Tuning a helical minibinder against a Streptomycetaceae signal peptidase

A tryptophan on a short helix is the landmark of this site on a Streptomycetaceae signal peptidase. Beside it run strands carrying phenylalanines, leucines and arginines. The binder has 73 residues and faces the site with two helices. All structures and binding outcomes here are computed, and none has been measured.

Target sequence: MPELSQGTEGTRGTLPFGPAEVSGPSMVPTLYHGDRLLVHWGARVRPGDVVVLRHPFQQDLLVVKRAAERREGGWWVLGDNSYAGGDSTDYGVVPEELVLGRVRFRFRPRKPAQRSPFALVRWALSAVRPVLCDRSASRRLRAR

Starting binder: ERAFRRMKREMLREMGEMRQTLIGLRAGLKRLIRALERSGADPRLVRAVKRTLRRLKAKFPVLDELMAILRLL

Folding the sequences together gives this model.
């Protein structure tokens, strides 16, 4: 079981949610560097969900991947960007206890270059989206 | 802790700005639809703008739910 804060010491929230920030390109086009996520810690994971996990061999490193397939003892996880590594093709099945939560929403902060009225409108229309389960993406990645 | 609370605060502020922008756009689209109907514009154009307005309206419940969750964290 990954060690998540179980207490409410110093905290006032009772919900198992929290923000996180995306780094790197492995989930492009689903998630981009700088996206902020609402993560449901401890949520049940289904094939096709986007999850936060601890890297099996660098367990102080958190990564975001799509849980493509349930395997014995855990999950086969894949990045949505087929040109990036850093998923189960590199490190194998991720033990279930290292899969920490399910990503529910992504928020894309407004960039300093987005100052025009057109850019503001475009940002407002697209900045918040739910991160959806996608079993068809998982199937396409496995077929490759 | 402090990085977490800062991120939450920034997200809520930006979502508020986003919401205000969407409110203005909703009003503008409603005005545009009325103007197009009065001018006898191509019904296909009017339907496209109405579809855009519906898609815009659907963003409010999602945004409001997310903001409510963030305020509880």
């Amino acid at each position: 079981m990954p060690e998540l804060s179980q207490g409410t010491e110093g905290t006032r929230g009772t919900l198992p949610f929290g923000p996180a920030e995306v780094s790197g390109p492995s989930m492009v086009p689903t998630l981009y560097h700088g996206d902020r996520l609402l993560v449901h810690w401890g949520a049940r994971v289904r094939p096709g969900d986007v999850v936060v996990l601890r890297h099996p061999f660098q367990q102080d490193l958190l990564v975001v991947k799509r849980a493509a397939e349930r395997r014995e003892g855990g999950w086969w996880v894949l990045g949505d960007n087929s040109y990036a590594g850093g998923d189960s093709t590199d490190y194998g099945v991720v033990p279930e206890e290292l899969v920490l939560g399910r990503v529910r929403f992504r928020f894309r902060p407004r960039k300093p270059a987005q100052r025009s009225p057109f850019a503001l409108v475009r940002w407002a229309l697209s900045a918040v989206r739910p991160v959806l389960c996608d079993r068809s993406a998982s199937r396409r990645l496995r077929a490759r | 802790e402090r990085a977490f609370r800062r991120m939450k605060r920034e997200m809520l502020r930006e979502m508020g700005e986003m919401r205000q922008t969407l409110i203005g756009l909703r009003a503008g689209l409603k005005r545009l639809i009325r103007a197009l109907e009065r001018s006898g514009a191509d019904p296909r154009l009017v339907r496209a703008v109405k579809r855009t307005l519906r898609r815009l309206k659907a963003k409010f419940p999602v945004l409001d739910e997310l903001m409510a969750i963030l305020r509880l964290l």

Each step mutates the current lead, meaning the best binder so far, and is compared with it. Mutations always refer to binder residues.

Step 1 is E14->V, and in its presence predicted binding drops sharply. In the binder's first helix, E14 lies against target F107, P109 and W123, whereas the variant has no reliable placement. A short, beta-branched valine may lack the reach and suit the helix poorly. The starting binder remains the lead.

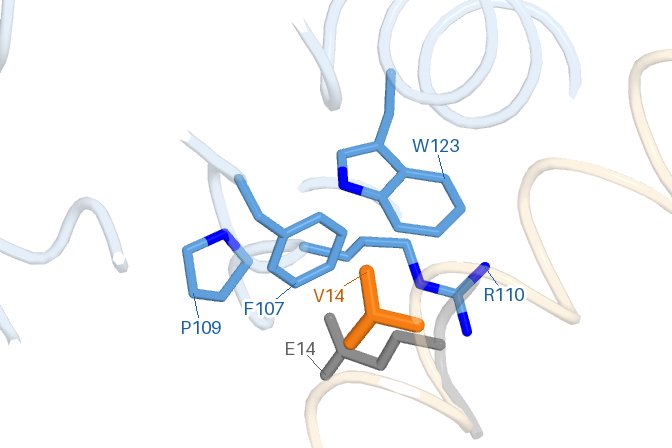
E14->V, with the variant laid onto the earlier pose, showing the old side chain in gray, the new in orange and target F107, P109, R110 and W123 in blue. Throughout, dashed lines are the polar contacts of just the one model drawn; some don't hold up in repeat predictions, and the text doesn't count them.

Step 2 combines M7->Y, E10->F and L70->F, and this variant probably binds far worse, by the prediction. In the lead, M7 touches target P19, A20 and R36, E10 forms a salt bridge with that arginine, and L70 grazes target L38. The variant's pose is uncertain. Added bulk and a lost charge pair are plausible causes, but no single mutation can be blamed.

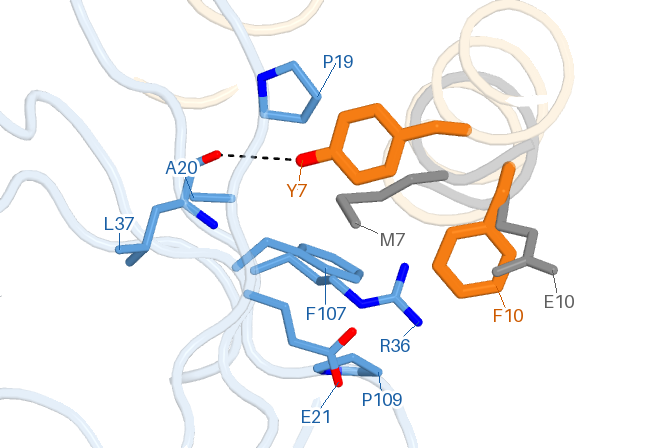
M7->Y and E10->F near target P19, A20, E21, R36 and F107.

Step 3 evaluates E1->S, and the result is a tighter predicted binder than the current lead. The N-terminal glutamate has no stable partner, while serine brushes target G7 and E9. Binder F4 gains a backbone-to-backbone hydrogen bond with target G7, although M7 leaves target A20. Removing a negative charge near target E9 may let the backbones approach. S1 is carried forward.

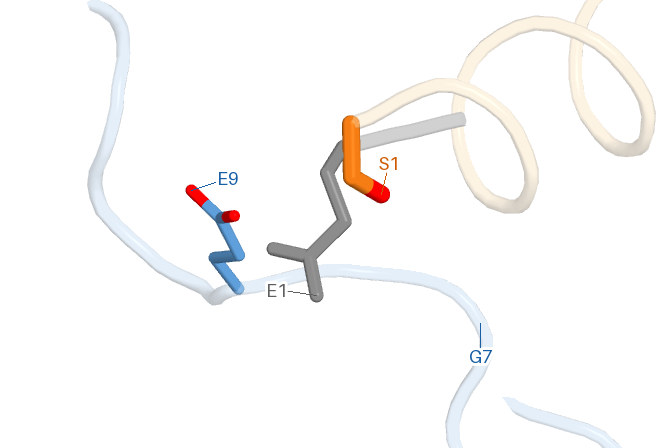
E1->S with target G7 and E9.

In step 4, the L73->M variant is expected to engage the target about as strongly as the lead. The C-terminal leucine rests on target L15 and F17, while methionine reaches F17, G18, P19 and L38. Meanwhile binder F4 loses its hydrogen bond to target G7 and its contact with T8, so gains and losses may cancel. L73 stays.

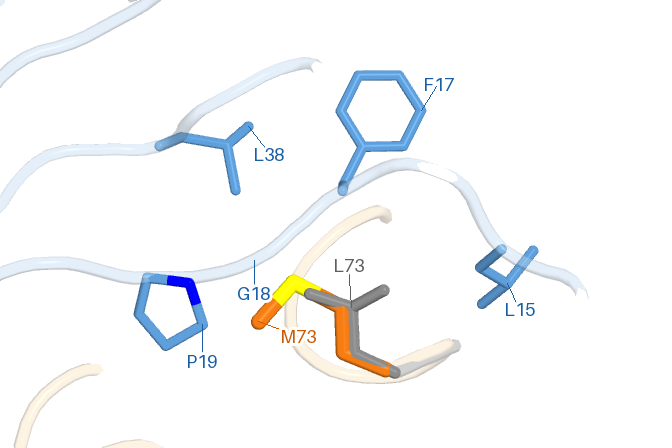
L73->M with target L15, F17, G18, P19 and L38.

In step 5, S1->Y, F4->M and L72->I together greatly reduce predicted affinity. In the lead, S1 skims target G7 and E9, F4 holds target G7, T8 and P19, and L72 meets target L15. No dependable complex emerges for the variant, so there are no new contacts to explain the drop. The set is discarded.

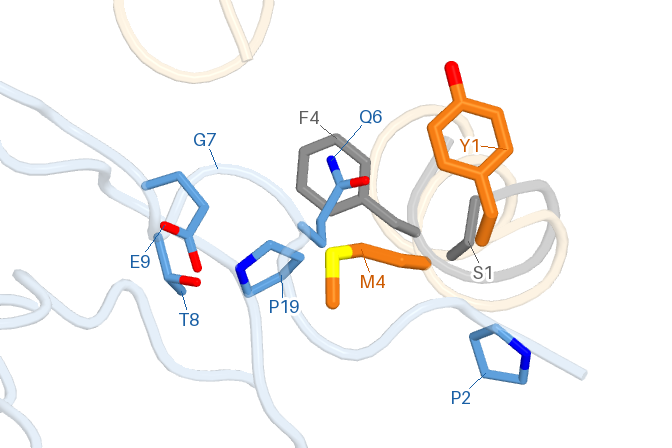
F4->M and S1->Y near target G7, T8, E9 and P19.

Step 6 brings in M18->A, with which modelled binding appears enhanced. This first-helix methionine touches target W123, A124 and V128, and alanine keeps W123 and A124. Along the second helix, binder V62 gains target P130, L63 gains target V128 and E65 gains target F105, though the hydrogen bond to target G7 goes. A smaller side chain seemingly lets that helix settle closer. A18 joins the lead.

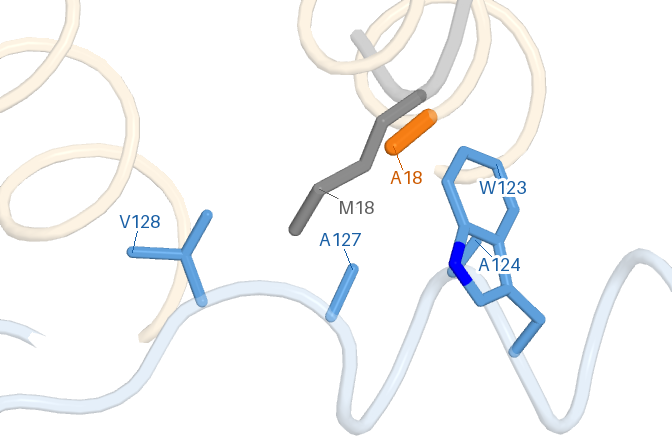
M18->A with target W123, A124, A127 and V128.

The step 7 variant, with M11->F, M15->W and V62->W, is predicted to bind far worse. Position 11 trades target F107 for P19, L37 and L38 while keeping R36. Position 15 adds target L38, F105 and R106, and position 62 adds target V128. Binder E14 gains a salt bridge to target R36 but loses W123 and a hydrogen bond to the R110 backbone, and binder M7 slips off R36. The rings touch more surface, yet may displace their neighbors. None is kept.

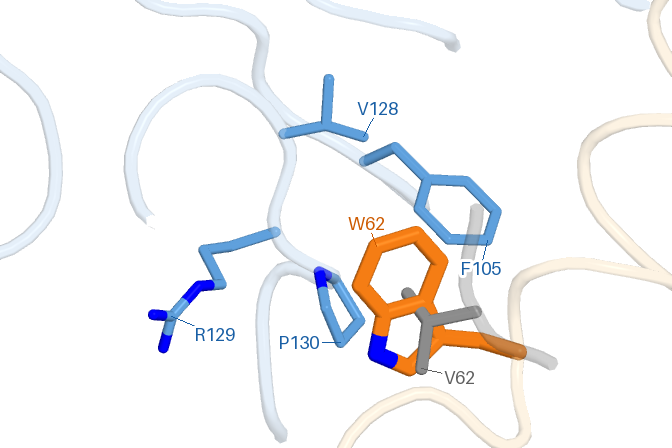
V62->W with target F105, V128, R129 and P130.

Step 8 tests L66->F, giving a binder computed to be tighter than the current lead. From the second helix, leucine contacts target L38, F105 and V128. Phenylalanine retains these and adds R106 and F107, so it likely fills this hydrophobic strand surface more completely. F66 is carried forward.

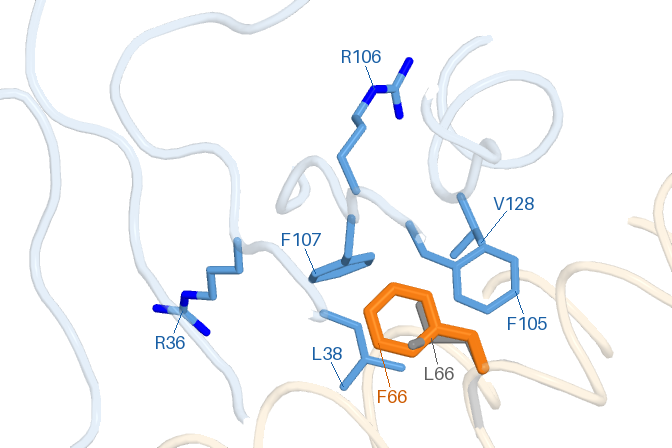
L66->F with target L38, F105, R106, F107 and V128.

In step 9, the F4->M variant engages the target about as strongly as the lead in the prediction. Early in the first helix, either side chain covers target P19, and methionine exchanges target E9 for G7. A ring seems unnecessary for covering the proline. The lead keeps F4.

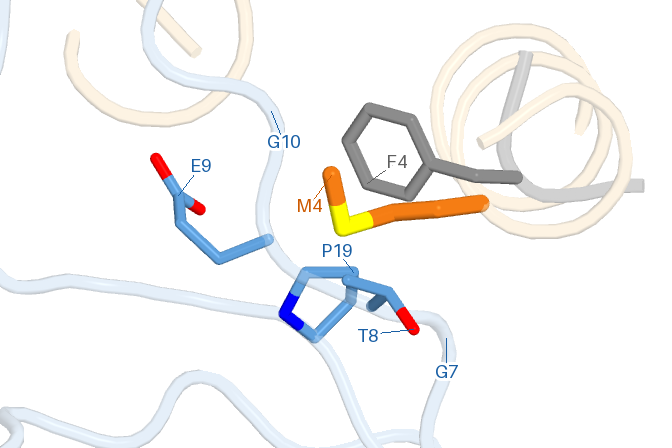
F4->M with target G7, E9 and P19.

In step 10, F4->M, E10->R and L22->M together enhance predicted affinity. M4 sits on target T11 and P19. Position 10 switches its salt bridge from target R36 to E21, leaving the new arginine near the like charge of R36, which now pairs with binder E14. Further along the first helix, L22 lies on target A124 and L125, whereas M22 only grazes W123 and A124.

Nearby, binder M7 moves from target R36 to A20, binder M11 moves from target F107 to P19, and E14 loses its hydrogen bond to target R110. The rearranged charge pairs are a plausible source of the gain, but this step does not isolate them. All three mutations enter the lead.

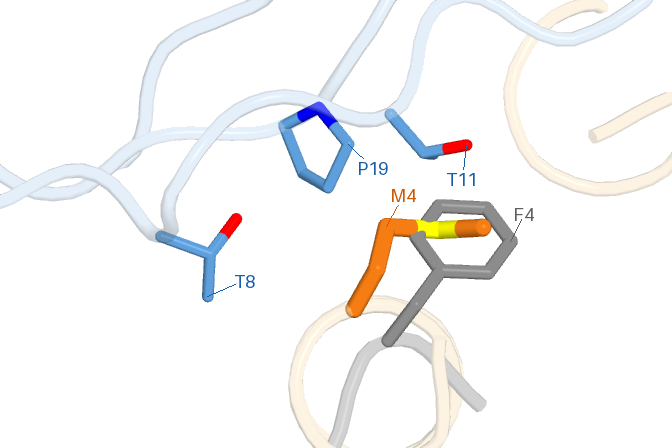
F4->M, with the old binder laid onto the new pose, beside target T8, T11 and P19.

With E14->D, A18->L and E65->I in step 11, computed binding appears diminished. Aspartate preserves the contacts with target R36 and F107, and leucine adds target A124 and A127. Isoleucine gives up the salt bridge to target R104 and the contact with F105, while binder K59, V62 and L63 lose their packing against target V128 and binder F66 picks it up. The missing charge pair could be responsible, as could renewed bulk at 18. The lead is unchanged.

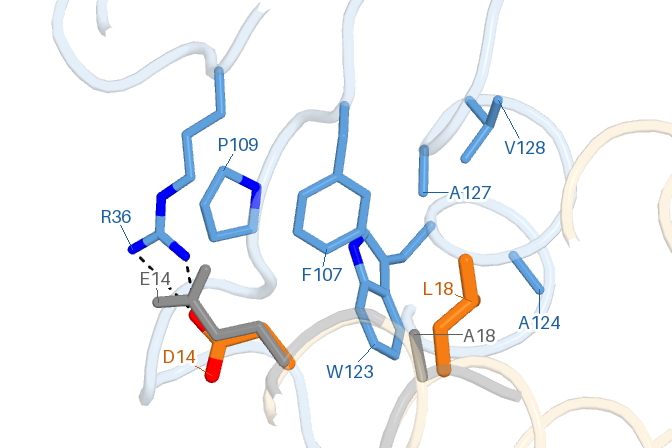
A18->L and E14->D with target R36, F107, W123, A124 and A127.

Step 12's R10->F variant probably binds worse, as modelled. Phenylalanine finds target P109 but gives up the salt bridge to E21. This suggests the charge pair is worth more than the hydrophobic contact, even with target R36 close by. R10 stays.

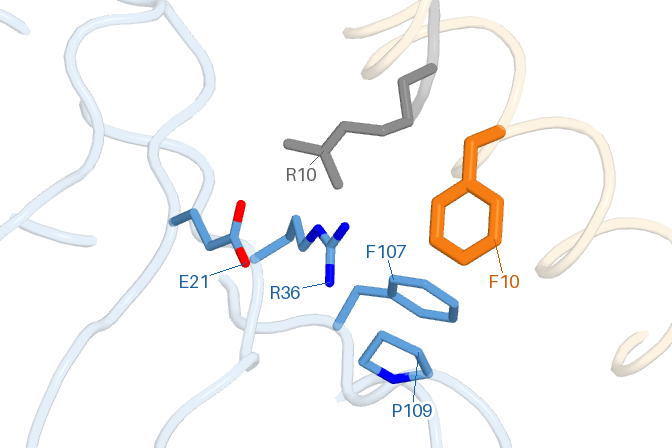
R10->F with target E21, R36, F107 and P109.

Step 13 evaluates M7->V, and the binder is predicted to be about as tight as the current lead. Methionine spans target P19 and A20, valine keeps only P19, and binder M4 picks up target G7. The A20 contact looks dispensable, but M7 is retained.

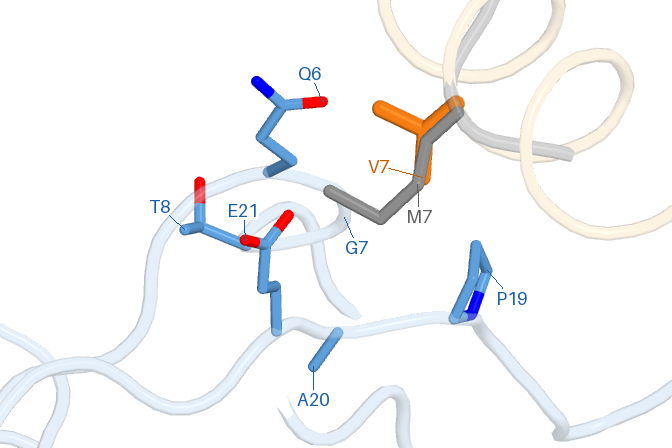
M7->V with target G7, P19 and A20.

In step 14, the F66->M variant is expected to hold the target about as strongly as the lead. Methionine loses target L37 and R106 but still touches L38, F105 and F107. Reach may matter more than aromaticity, since both residues get to target F107 and the earlier leucine does not. F66 stays.

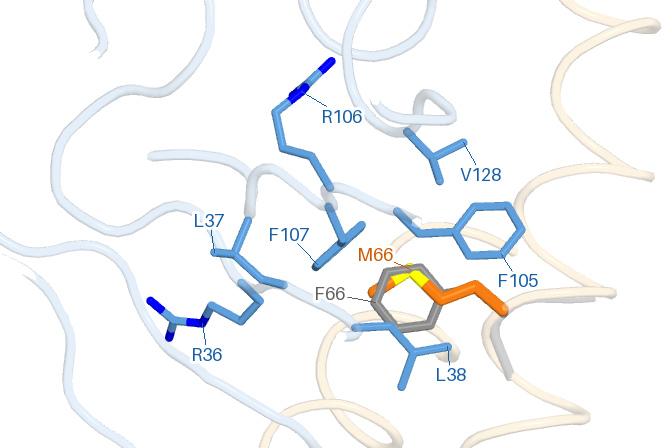
F66->M with target L37, L38, F105, R106 and F107.

In step 15, R10->S, R55->P and L73->Y reduce computed affinity. Serine loses the salt bridge to target E21, proline loses target L125, and tyrosine keeps target F17 while swapping L15 and G18 for P16. Among other shifts, binder E14 stops pairing with target R36. Lost salt bridges and a proline inside the second helix are both suspects, and the set is dropped.

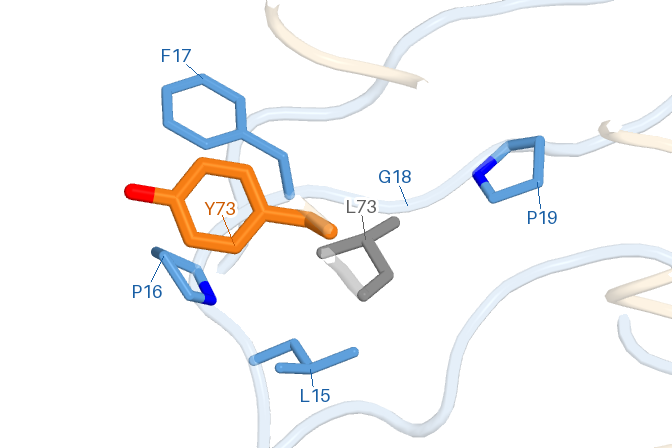
L73->Y with target L15, P16, F17 and G18.

With L73->A in step 16, predicted binding appears essentially unaffected. Alanine keeps target F17 but not L15 or G18, and binder L70 gains target P19. As with methionine here, the chain end seems forgiving. The lead keeps L73.

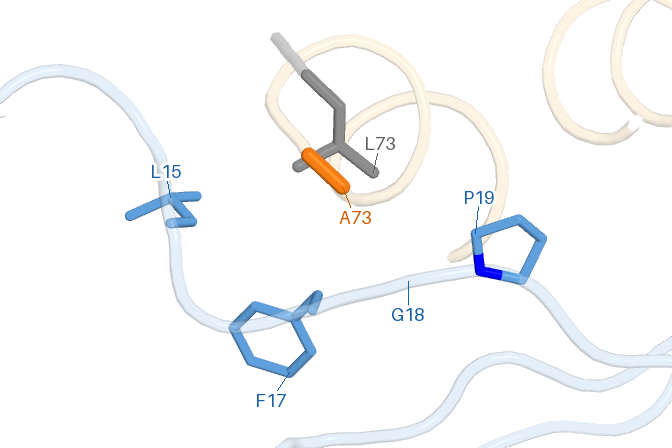
L73->A with target L15, F17, G18 and P19.

Step 17's L63->F variant is predicted to bind worse. Both side chains touch target F107 and V128 from the second helix, but binder K59 loses its packing on V128 and binder F66 loses target L37. The ring finds no new partner and may push its neighbors away. L63 stays.

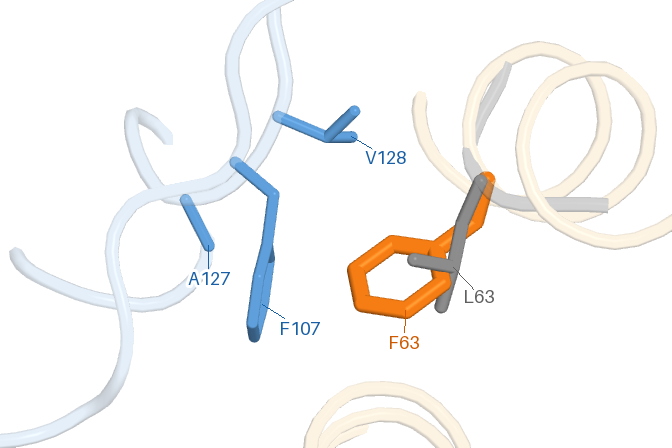
L63->F with target F107, A127 and V128.

The best design overall comes from step 10 and is predicted to bind far better than the start. It carries E1->S, F4->M, E10->R, M18->A, L22->M and L66->F, and its interface is modelled with confidence.

Final binder: SRAMRRMKRRMLREMGEARQTMIGLRAGLKRLIRALERSGADPRLVRAVKRTLRRLKAKFPVLDEFMAILRLL

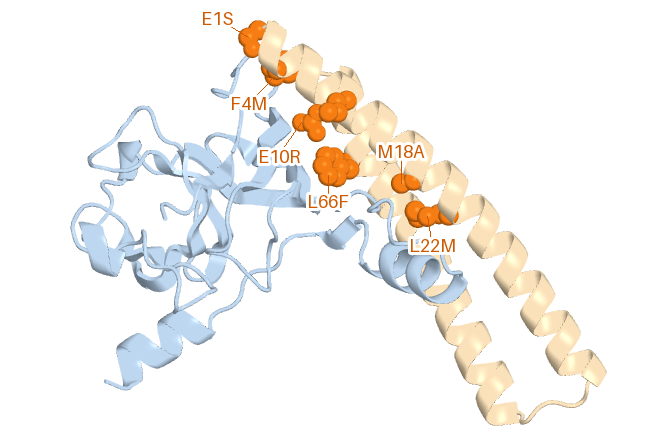
The final complex, with the target pale blue, the binder pale orange and side chains that differ from the start as orange spheres.

For this target, the predictions favor a hydrophobic center of well-matched sizes. Binder position 66 suits phenylalanine or methionine across target L38, F105 and F107. Position 63 suits leucine against target F107 and V128, and position 18 suits a small alanine beside target W123. Around this center, the favored design pairs binder R10 with target E21, binder E14 with target R36 and binder E65 with target R104, though only the first pair is tested alone. Serine is preferred to glutamate at position 1, while positions 4, 7 and 73 tolerate some other nonpolar side chains.

The predictions argue against valine at 14, phenylalanine at 63 and replacing R10 with phenylalanine. On the weaker evidence of combined mutations, they also discourage loading 11, 15 and 62 with aromatics together, putting proline in the second helix and removing the charge at 65.